The target is a Chryseobacterium protein of the 4'-phosphopantetheinyl transferase superfamily, or possibly one domain of it, with the sequence: MMLFDILKKKYRLHMTDNDIRFTKNKKPFFEDAPINFNISHAHHISICGVTEDGEIGIDIEKIQPVKIEDLGFCLTPNEKKKINESMNKDQLIIDIWTRKESLIKLIGKGLTIPLSEIETQSAEDNDTLLYNGQNFNIKKIYIADDYCCYVCSELPIKDISINEFKN

The starting binder is a nanobody (VHH), numbered here sequentially along its chain rather than by an antibody scheme: QVQLVESGGGLVQAGGSLRLSCAASGSTIRDDLIGWYRQAPGKQRDFLAVILNDDNPQYADSVKGRFTISRDNAKNTAYLQMNSLKVEDTAVYYCAALESGRLRFDYWGQGTQVTVSS

Folding the sequences together gives this model.
């Protein structure tokens, strides 16, 4: 597994699945490692975000048709407006969703956050999300065509390295 | 995998009340978002209410003040209390469950008919 290989090679730590702990909302973590991580899966792609600084949330989604009428309760008024104006509504909906999920996974409290209270379409800054009067840092990551991926942190996101591992 | 079964539908006169139940099996719905929807013949499916796992309900404007969504995690069941029913509330009512990280409701019940007569 990529995460254990990083721990072994970079930090000289020999950890296994037995060292993984979980919060009450089922977010995995290591209690005794110098890193924080978060995992996401979409279709045939699994991704693991790893950082030495603060908590991290990551989400990946496949771009595909979405039934907007079932999900309207998740959207801010500004997001609804932007979707109505878009020439590619499915892609925008999935982009908005992926941003929100990265924040939810950062916070680690599951669906206790009303999704319509997370603003993703602020006028001039696509590198932040607004929730409860606080800005959270996000960054879009290219993983593959027809996929959307975001990482979220309370800290500035500076250098991103992408490592691909094949089975 | 969650299976959902609605019950409690039937015939009721305008102004009356009904309580719908959504019994889940296969796994707990404690961590899921639970929604209620309805569909009248020839119309699109309408959102009615949704409840988050921290008991923070949201409602469509058309049913605010008349409908109340709730759940009982010990019984693995969600409820929709419907008061002050109107003829226009006649529809098939569906419950649905959405797991965290999903873009759509993955689990839908078969529906229960509610008919409101004048």
């Amino acid at each position: 597994m990529m995460l254990f290989d990083i721990l072994k090679k970079k930090y000289r730590l020999h950890m296994t699945d037995n060292d993984i702990r979980f919060t009450k909302n089922k977010k995995p973590f290591f209690e005794d490692a110098p890193i924080n991580f978060n995992i996401s899966h979409a279709h045939h792609i699994s991704i693991c975000g790893v950082t030495e600084d603060g908590e991290i949330g990551i989400d990946i989604e496949k771009i595909q048709p979405v039934k907007i009428e079932d999900l309207g309760f998740c959207l801010t008024p500004n997001e609804k407006k932007k979707i109505n104006e878009s020439m590619n509504k499915d892609q925008l909906i999935i982009d908005i969703w992926t941003r929100k999920e990265s924040l939810i996974k950062l916070i680690g409290k599951g669906l206790t956050i009303p999704l319509s209270e997370i603003e993703t379409q602020s006028a001039e800054d696509n590198d932040t999300l607004l929730y409860n009067g606080q800005n959270f840092n996000i960054k879009k990551i290219y993983i593959a065509d027809d996929y959307c991926c975001y990482v979220c942190s309370e800290l500035p996101i500076k250098d991103i390295s992408i490592n691909e591992f094949k089975n | 995998q969650v299976q959902l079964v609605e019950s409690g539908g039937g015939l009721v006169q305008a102004g009356g009340s009904l309580r719908l139940s959504c019994a889940a099996s296969g796994s707990t719905i404690r961590d899921d978002l639970i929604g209620w929807y309805r569909q009248a013949p020839g119309k699109q499916r309408d959102f009615l209410a949704v409840i988050l796992n921290d008991d923070n309900p949201q409602y469509a404007d058309s049913v605010k003040g008349r409908f109340t969504i709730s759940r009982d995690n010990a019984k693995n069941t969600a409820y929709l209390q419907m008061n002050s029913l109107k003829v226009e509330d006649t529809a098939v009512y569906y419950c649905a469950a959405l797991e965290s990280g999903r873009l759509r409701f993955d689990y839908w019940g078969q529906g229960t008919q509610v008919t409101v007569s004048s």

The site combines helical, strand and loop residues of the target. Its helices present the nonpolar side chains of Phe73, Ile94 and Trp97, together with the acidic Asp70 and Glu101. Strands supply Lys26 and Glu61, while loops contribute the stretches from Gln64 to Lys67 and from Gly110 to Pro114. All structures and binding effects described here come from computation, and none has been measured.

In the starting complex, the binder's Leu33, Phe47, Val50 and Phe105 gather around target Phe73. Leu103 in CDR3 lies against the target's Glu61, Ile94 and Trp97, and CDR2 runs along target Thr112 and Pro114. Salt bridges join binder Asp31 to target Lys26 and binder Arg45 to target Asp70. Each round applies one or more swaps to the binder and compares the result with the baseline, meaning the best design so far.

In the first round, grafting L103E onto the starting design is predicted to loosen its grip on the target severely. The CDR3 leucine covers the target's Ile94 and Trp97 and the side of Glu61, whereas the glutamate variant cannot be placed on the target with any confidence. A likely reason is that a carboxylate here would have to shed water against nonpolar surface while sitting near another negative charge. The swap is discarded.

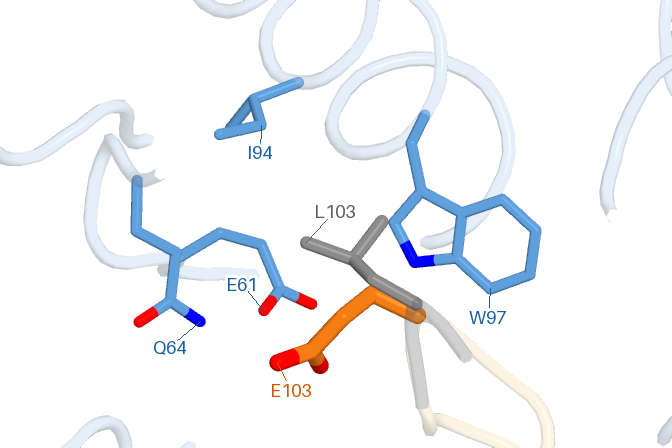
L103E, laid onto the earlier design's pose near target Glu61, Gln64, Ile94 and Trp97, with the old side chain gray, the new one orange and target residues blue. In every panel, a dashed line is a polar contact in that particular model; the discussion ignores those that don't recur across predictions.

If L103P is made instead, the binder is expected to bind the target better. Proline keeps the contacts with target Ile94 and Trp97 and gives up the one with Glu61, while the neighbouring binder residue, Arg104, gains a hydrogen bond to target Gln64. Because proline is nonpolar and restricts the backbone, it may cover the same patch while holding CDR3 in a useful shape. This variant becomes the baseline.

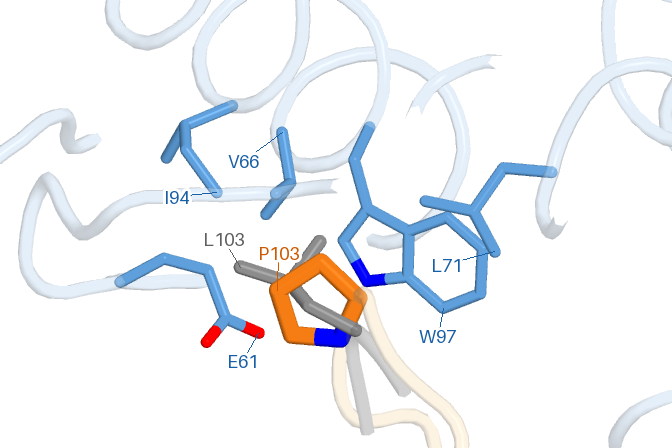
L103P beside target Glu61, Val66, Leu71, Ile94 and Trp97.

Should the binder carry D31N+F105G, its predicted affinity will fall sharply. In the baseline, Asp31 of CDR1 pairs with target Lys26 and Phe105 of CDR3 rests on target Phe73; the variant yields no reliable binding geometry. Asparagine removes the charge needed for the salt bridge, and glycine removes an aromatic ring while making the loop more flexible. Either could be costly, and the round does not separate them. Neither is kept.

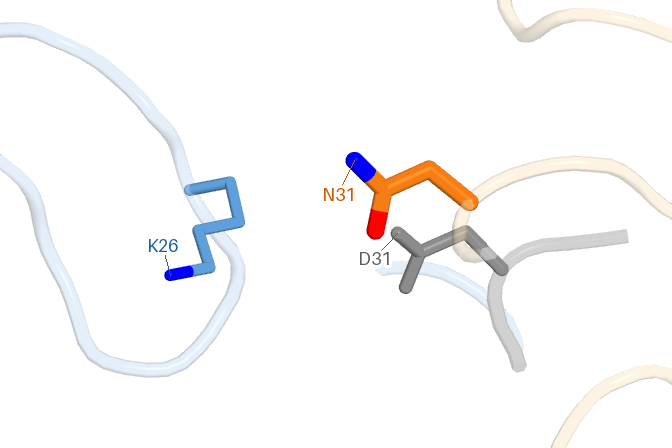
D31N beside target Lys26.

For V50H, the computed result is a large loss of binding relative to the baseline. Val50 of CDR2 is one of the binder side chains surrounding target Phe73, and with histidine in its place the model settles on no trustworthy arrangement. The larger, more polar ring probably fits poorly into a close nonpolar cluster, so valine stays.

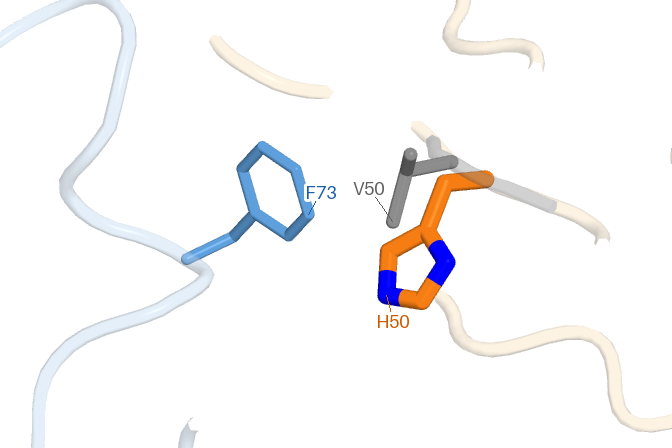
V50H beside target Phe73.

L33I leaves predicted binding essentially unchanged. Both leucine and isoleucine at this CDR1 position touch the target's Phe73 and Leu111. The two have the same size and similar hydrophobicity, and the site appears indifferent to where the chain branches. With nothing gained, the baseline retains leucine.

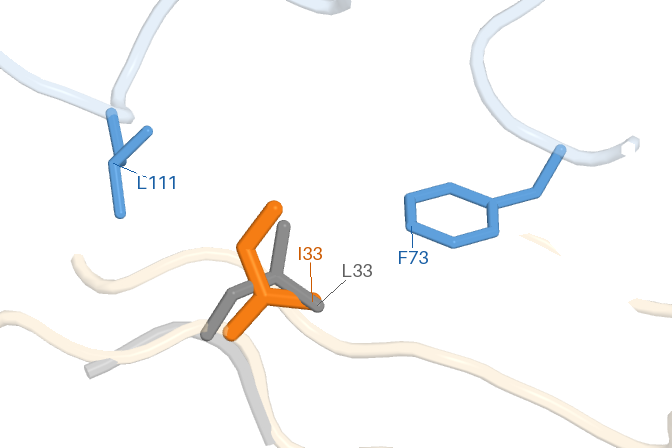
L33I beside target Phe73 and Leu111.

Grafting L33F+G101Q onto the baseline weakens its modelled hold on the target. Phe33 preserves the contacts with target Phe73 and Leu111 and reaches Leu115 as well. In CDR3, Gly101 only grazes the target's Glu61, Trp97 and Glu101, whereas the glutamine lies against Glu101. The added contacts do not explain the loss. Extra bulk at either position could strain the fit, but the cause remains unassigned and both swaps are dropped.

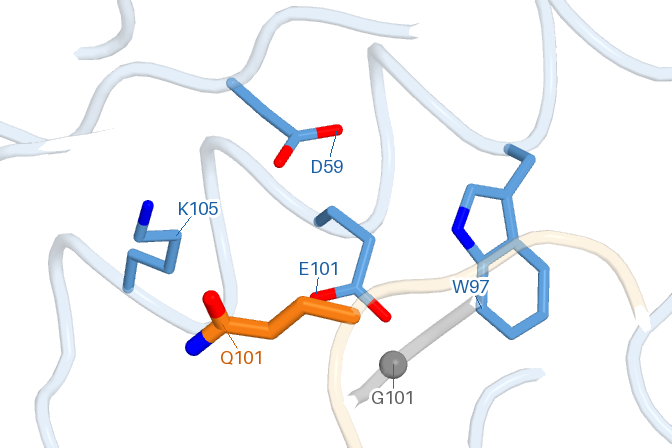
G101Q beside target Asp59, Trp97, Glu101 and Lys105.

If R30S+N53E+L98K+P103I is introduced, the binder is predicted to bind less well. Binder position 30 has no lasting contact before or after, and position 53 touches target Leu111 as either asparagine or glutamate. Leu98 of CDR3 sits against target Trp97, but lysine only brushes that ring, Phe73 and Leu111. Ile103 keeps the target's Ile94 and Trp97 and adds Leu71. Elsewhere, binder Arg104 gains a hydrogen bond to the backbone of target Pro65, and binder Trp108 loses contact with target Asp70. Placing charges beside nonpolar surface and giving up proline's rigidity are both plausible costs, although no swap is isolated. The baseline stands.

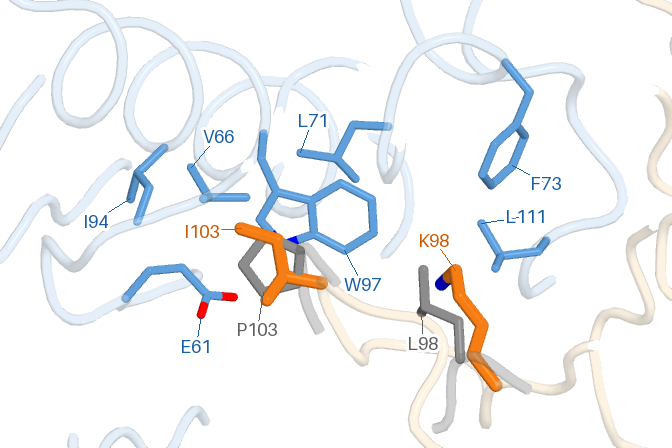
P103I and L98K beside target Glu61, Val66, Leu71, Phe73, Ile94, Trp97 and Leu111.

Should the binder carry D54Y, its affinity is expected to hold steady. Aspartate and tyrosine at this CDR2 position both lean on target Thr112, and the ring finds no further partner. Such different side chains performing alike suggests a permissive position, where negative charge is not essential. The swap is not adopted.

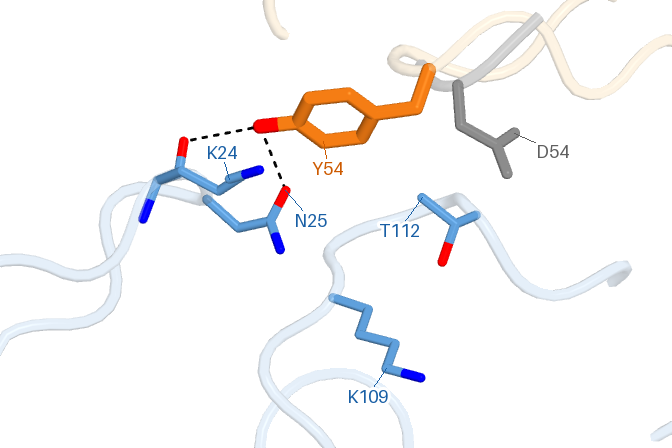
D54Y beside target Lys24, Asn25, Lys109 and Thr112.

For L52Y+R102S, the prediction is a gain in binding over the baseline. Leu52 of CDR2 touches the target's Leu111, Thr112 and Pro114. Tyrosine exchanges the Thr112 contact for one with Ile113 and forms a hydrogen bond to the backbone of Leu115. In CDR3, Arg102 only skims target Glu61 and Trp97, and serine remains marginally in touch with Trp97. Binder Gln58 also comes to rest against target Phe73 and hydrogen bonds to its backbone. Tyrosine's combination of a broad ring and a hydroxyl offers an appealing explanation, but removing the arginine may contribute too. Both swaps enter the baseline.

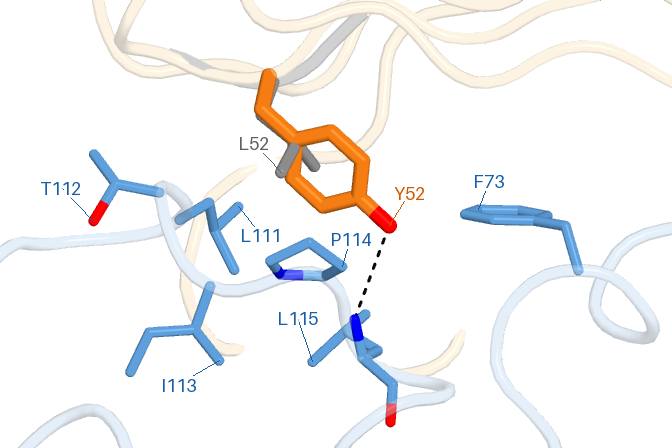
L52Y beside target Phe73, Leu111, Thr112, Ile113, Pro114 and Leu115.

S100P makes no appreciable difference to computed binding. The CDR3 serine scarcely reaches target Leu111, while proline makes fuller contact with it. The loop evidently accommodates the ring, but the added contact may be too small to matter, and serine is retained.

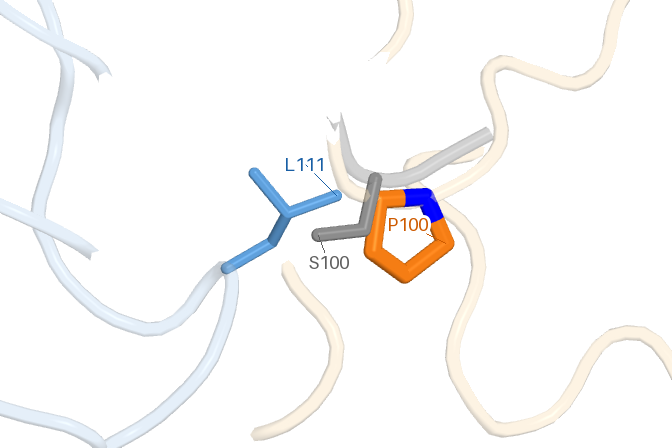
S100P beside target Leu111.

Grafting T28S+D54E+N56V+R104N onto the baseline is predicted to improve its grip. Binder position 28 makes no steady contact in either form. In CDR2, the longer Glu54 keeps target Thr112 and gains a hydrogen bond to Asn25, and Val56 settles against target Pro114, which asparagine hardly touches. In CDR3, Arg104's hydrogen bond to target Gln64 gives way to bonds from Asn104 to the backbone of Pro65 and Lys67, along with contact with Val66. Binder Tyr52 also gains packing against target Leu115. A short amide suits exposed backbone and valine suits a proline ring, so the benefit may be shared among several changes. All four are carried forward.

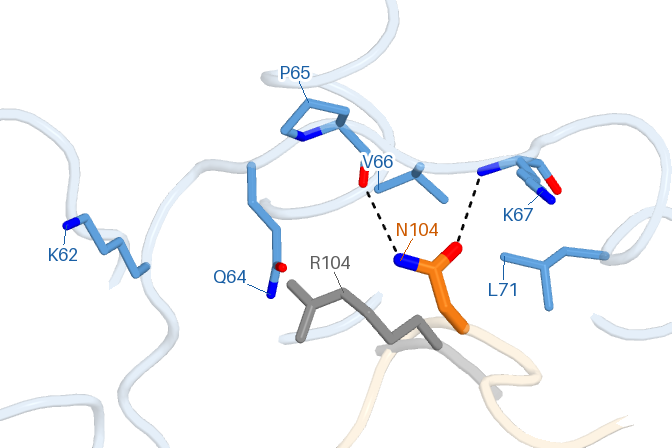
R104N beside target Lys62, Gln64, Pro65, Val66, Lys67 and Leu71.

If V56S is then made, the binder is expected to bind worse. Serine loses the valine's contact with target Pro114 and has only a faint one with Thr112. Since this swap stands alone, it supports the inference that nonpolar cover of Pro114 is useful, although it does not show how much valine contributed to the preceding gain. Val56 remains.

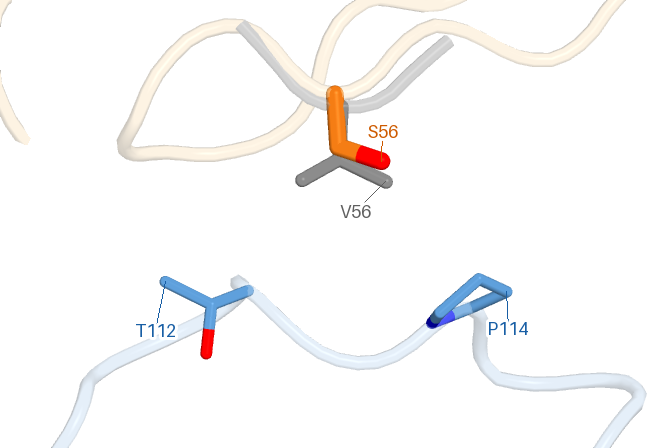
V56S beside target Thr112 and Pro114.

Should the binder carry L33P+P103Q, its modelled affinity will drop steeply. Pro33 still touches target Leu111 but no longer reaches Phe73. Gln103 keeps the target's Ile94 and Trp97 and adds a hydrogen bond to Glu61. Beyond the swapped positions, binder Tyr52 loses its packing against target Ile113 and Leu115, and binder Leu98 leaves target Trp97. These losses across the interface suggest a disturbed fit that the new hydrogen bond cannot offset, though either swap could be responsible. Both are rejected.

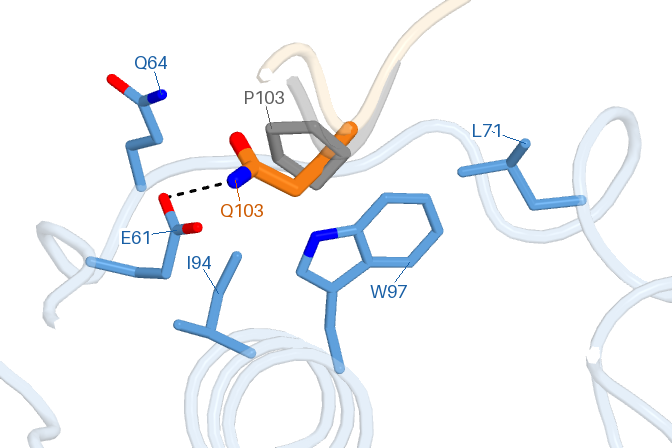
P103Q beside target Glu61, Gln64, Leu71, Ile94 and Trp97.

For F105P, the computed outcome is a loss relative to the baseline. Phe105 spans the target's Leu71 and Phe73, whereas proline touches Asp70 instead. Binder Asn104 loses its hydrogen bond to the backbone of target Lys67, although the backbone of binder Gly101 gains one to target Glu101. Losing the aromatic ring and reshaping the loop probably both matter, which is consistent with the earlier loss for the pair containing F105G. Phenylalanine is kept.

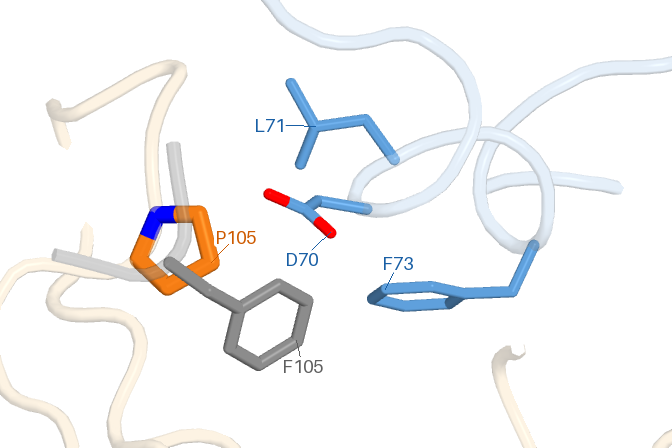
F105P beside target Asp70, Leu71 and Phe73.

G101P leaves predicted binding about where it was. Glycine lies only loosely against the target's Glu61 and Glu101. With proline, the binder backbone hydrogen bonds to target Trp97, and binder Ser100 gains a hydrogen bond to target Glu101. These bonds bring no net benefit, perhaps because they largely replace bonds to water, and the baseline is unchanged.

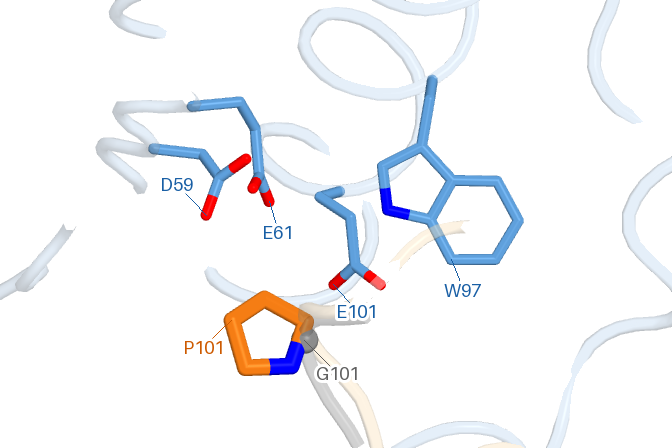
G101P beside target Asp59, Glu61, Trp97 and Glu101.

The best design overall therefore carries T28S+L52Y+D54E+N56V+R102S+L103P+R104N. It is predicted to bind far better than the starting nanobody, although its interface is modelled with only moderate confidence. Its sequence is: QVQLVESGGGLVQAGGSLRLSCAASGSSIRDDLIGWYRQAPGKQRDFLAVIYNEDVPQYADSVKGRFTISRDNAKNTAYLQMNSLKVEDTAVYYCAALESGSPNFDYWGQGTQVTVSS

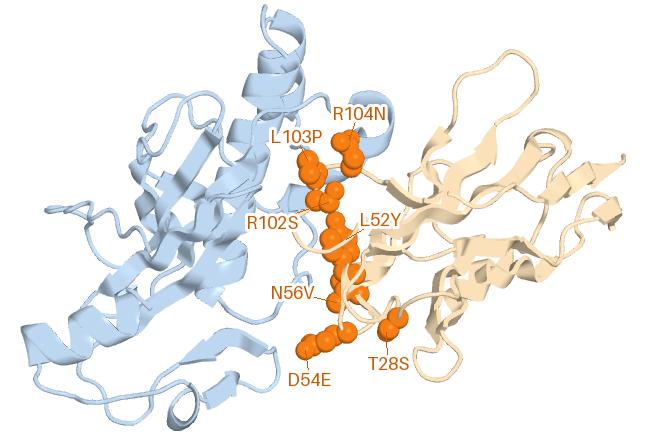
The final complex, with the target pale blue, the binder pale orange and side chains that differ from the start shown as orange spheres.

Taken together, the predictions favor a binder that covers the target's nonpolar patches closely. Around target Phe73, they favor valine at binder position 50, leucine or isoleucine at 33 and phenylalanine at 105, alongside the framework's Phe47. Against target Ile94 and Trp97, proline at 103 is preferred to leucine, with Leu98 beside it. The target loop around Pro114 is best met by a small nonpolar side chain at 56 and, on evidence from a paired swap, tyrosine at 52.

Polar contacts complete the favored design: binder Asn104 and Gln58 bond to target backbone, Glu54 to target Asn25, Asp31 to target Lys26, and Tyr37 and Arg45 to target Asp70, though none is tested in isolation. Binder positions 54, 100 and 101 tolerate some change without predicted gain. The predictions argue against an acid at 103, histidine at 50, serine at 56 and loss of the aromatic ring at 105, and against counting on an extra hydrogen bond to compensate for lost nonpolar packing.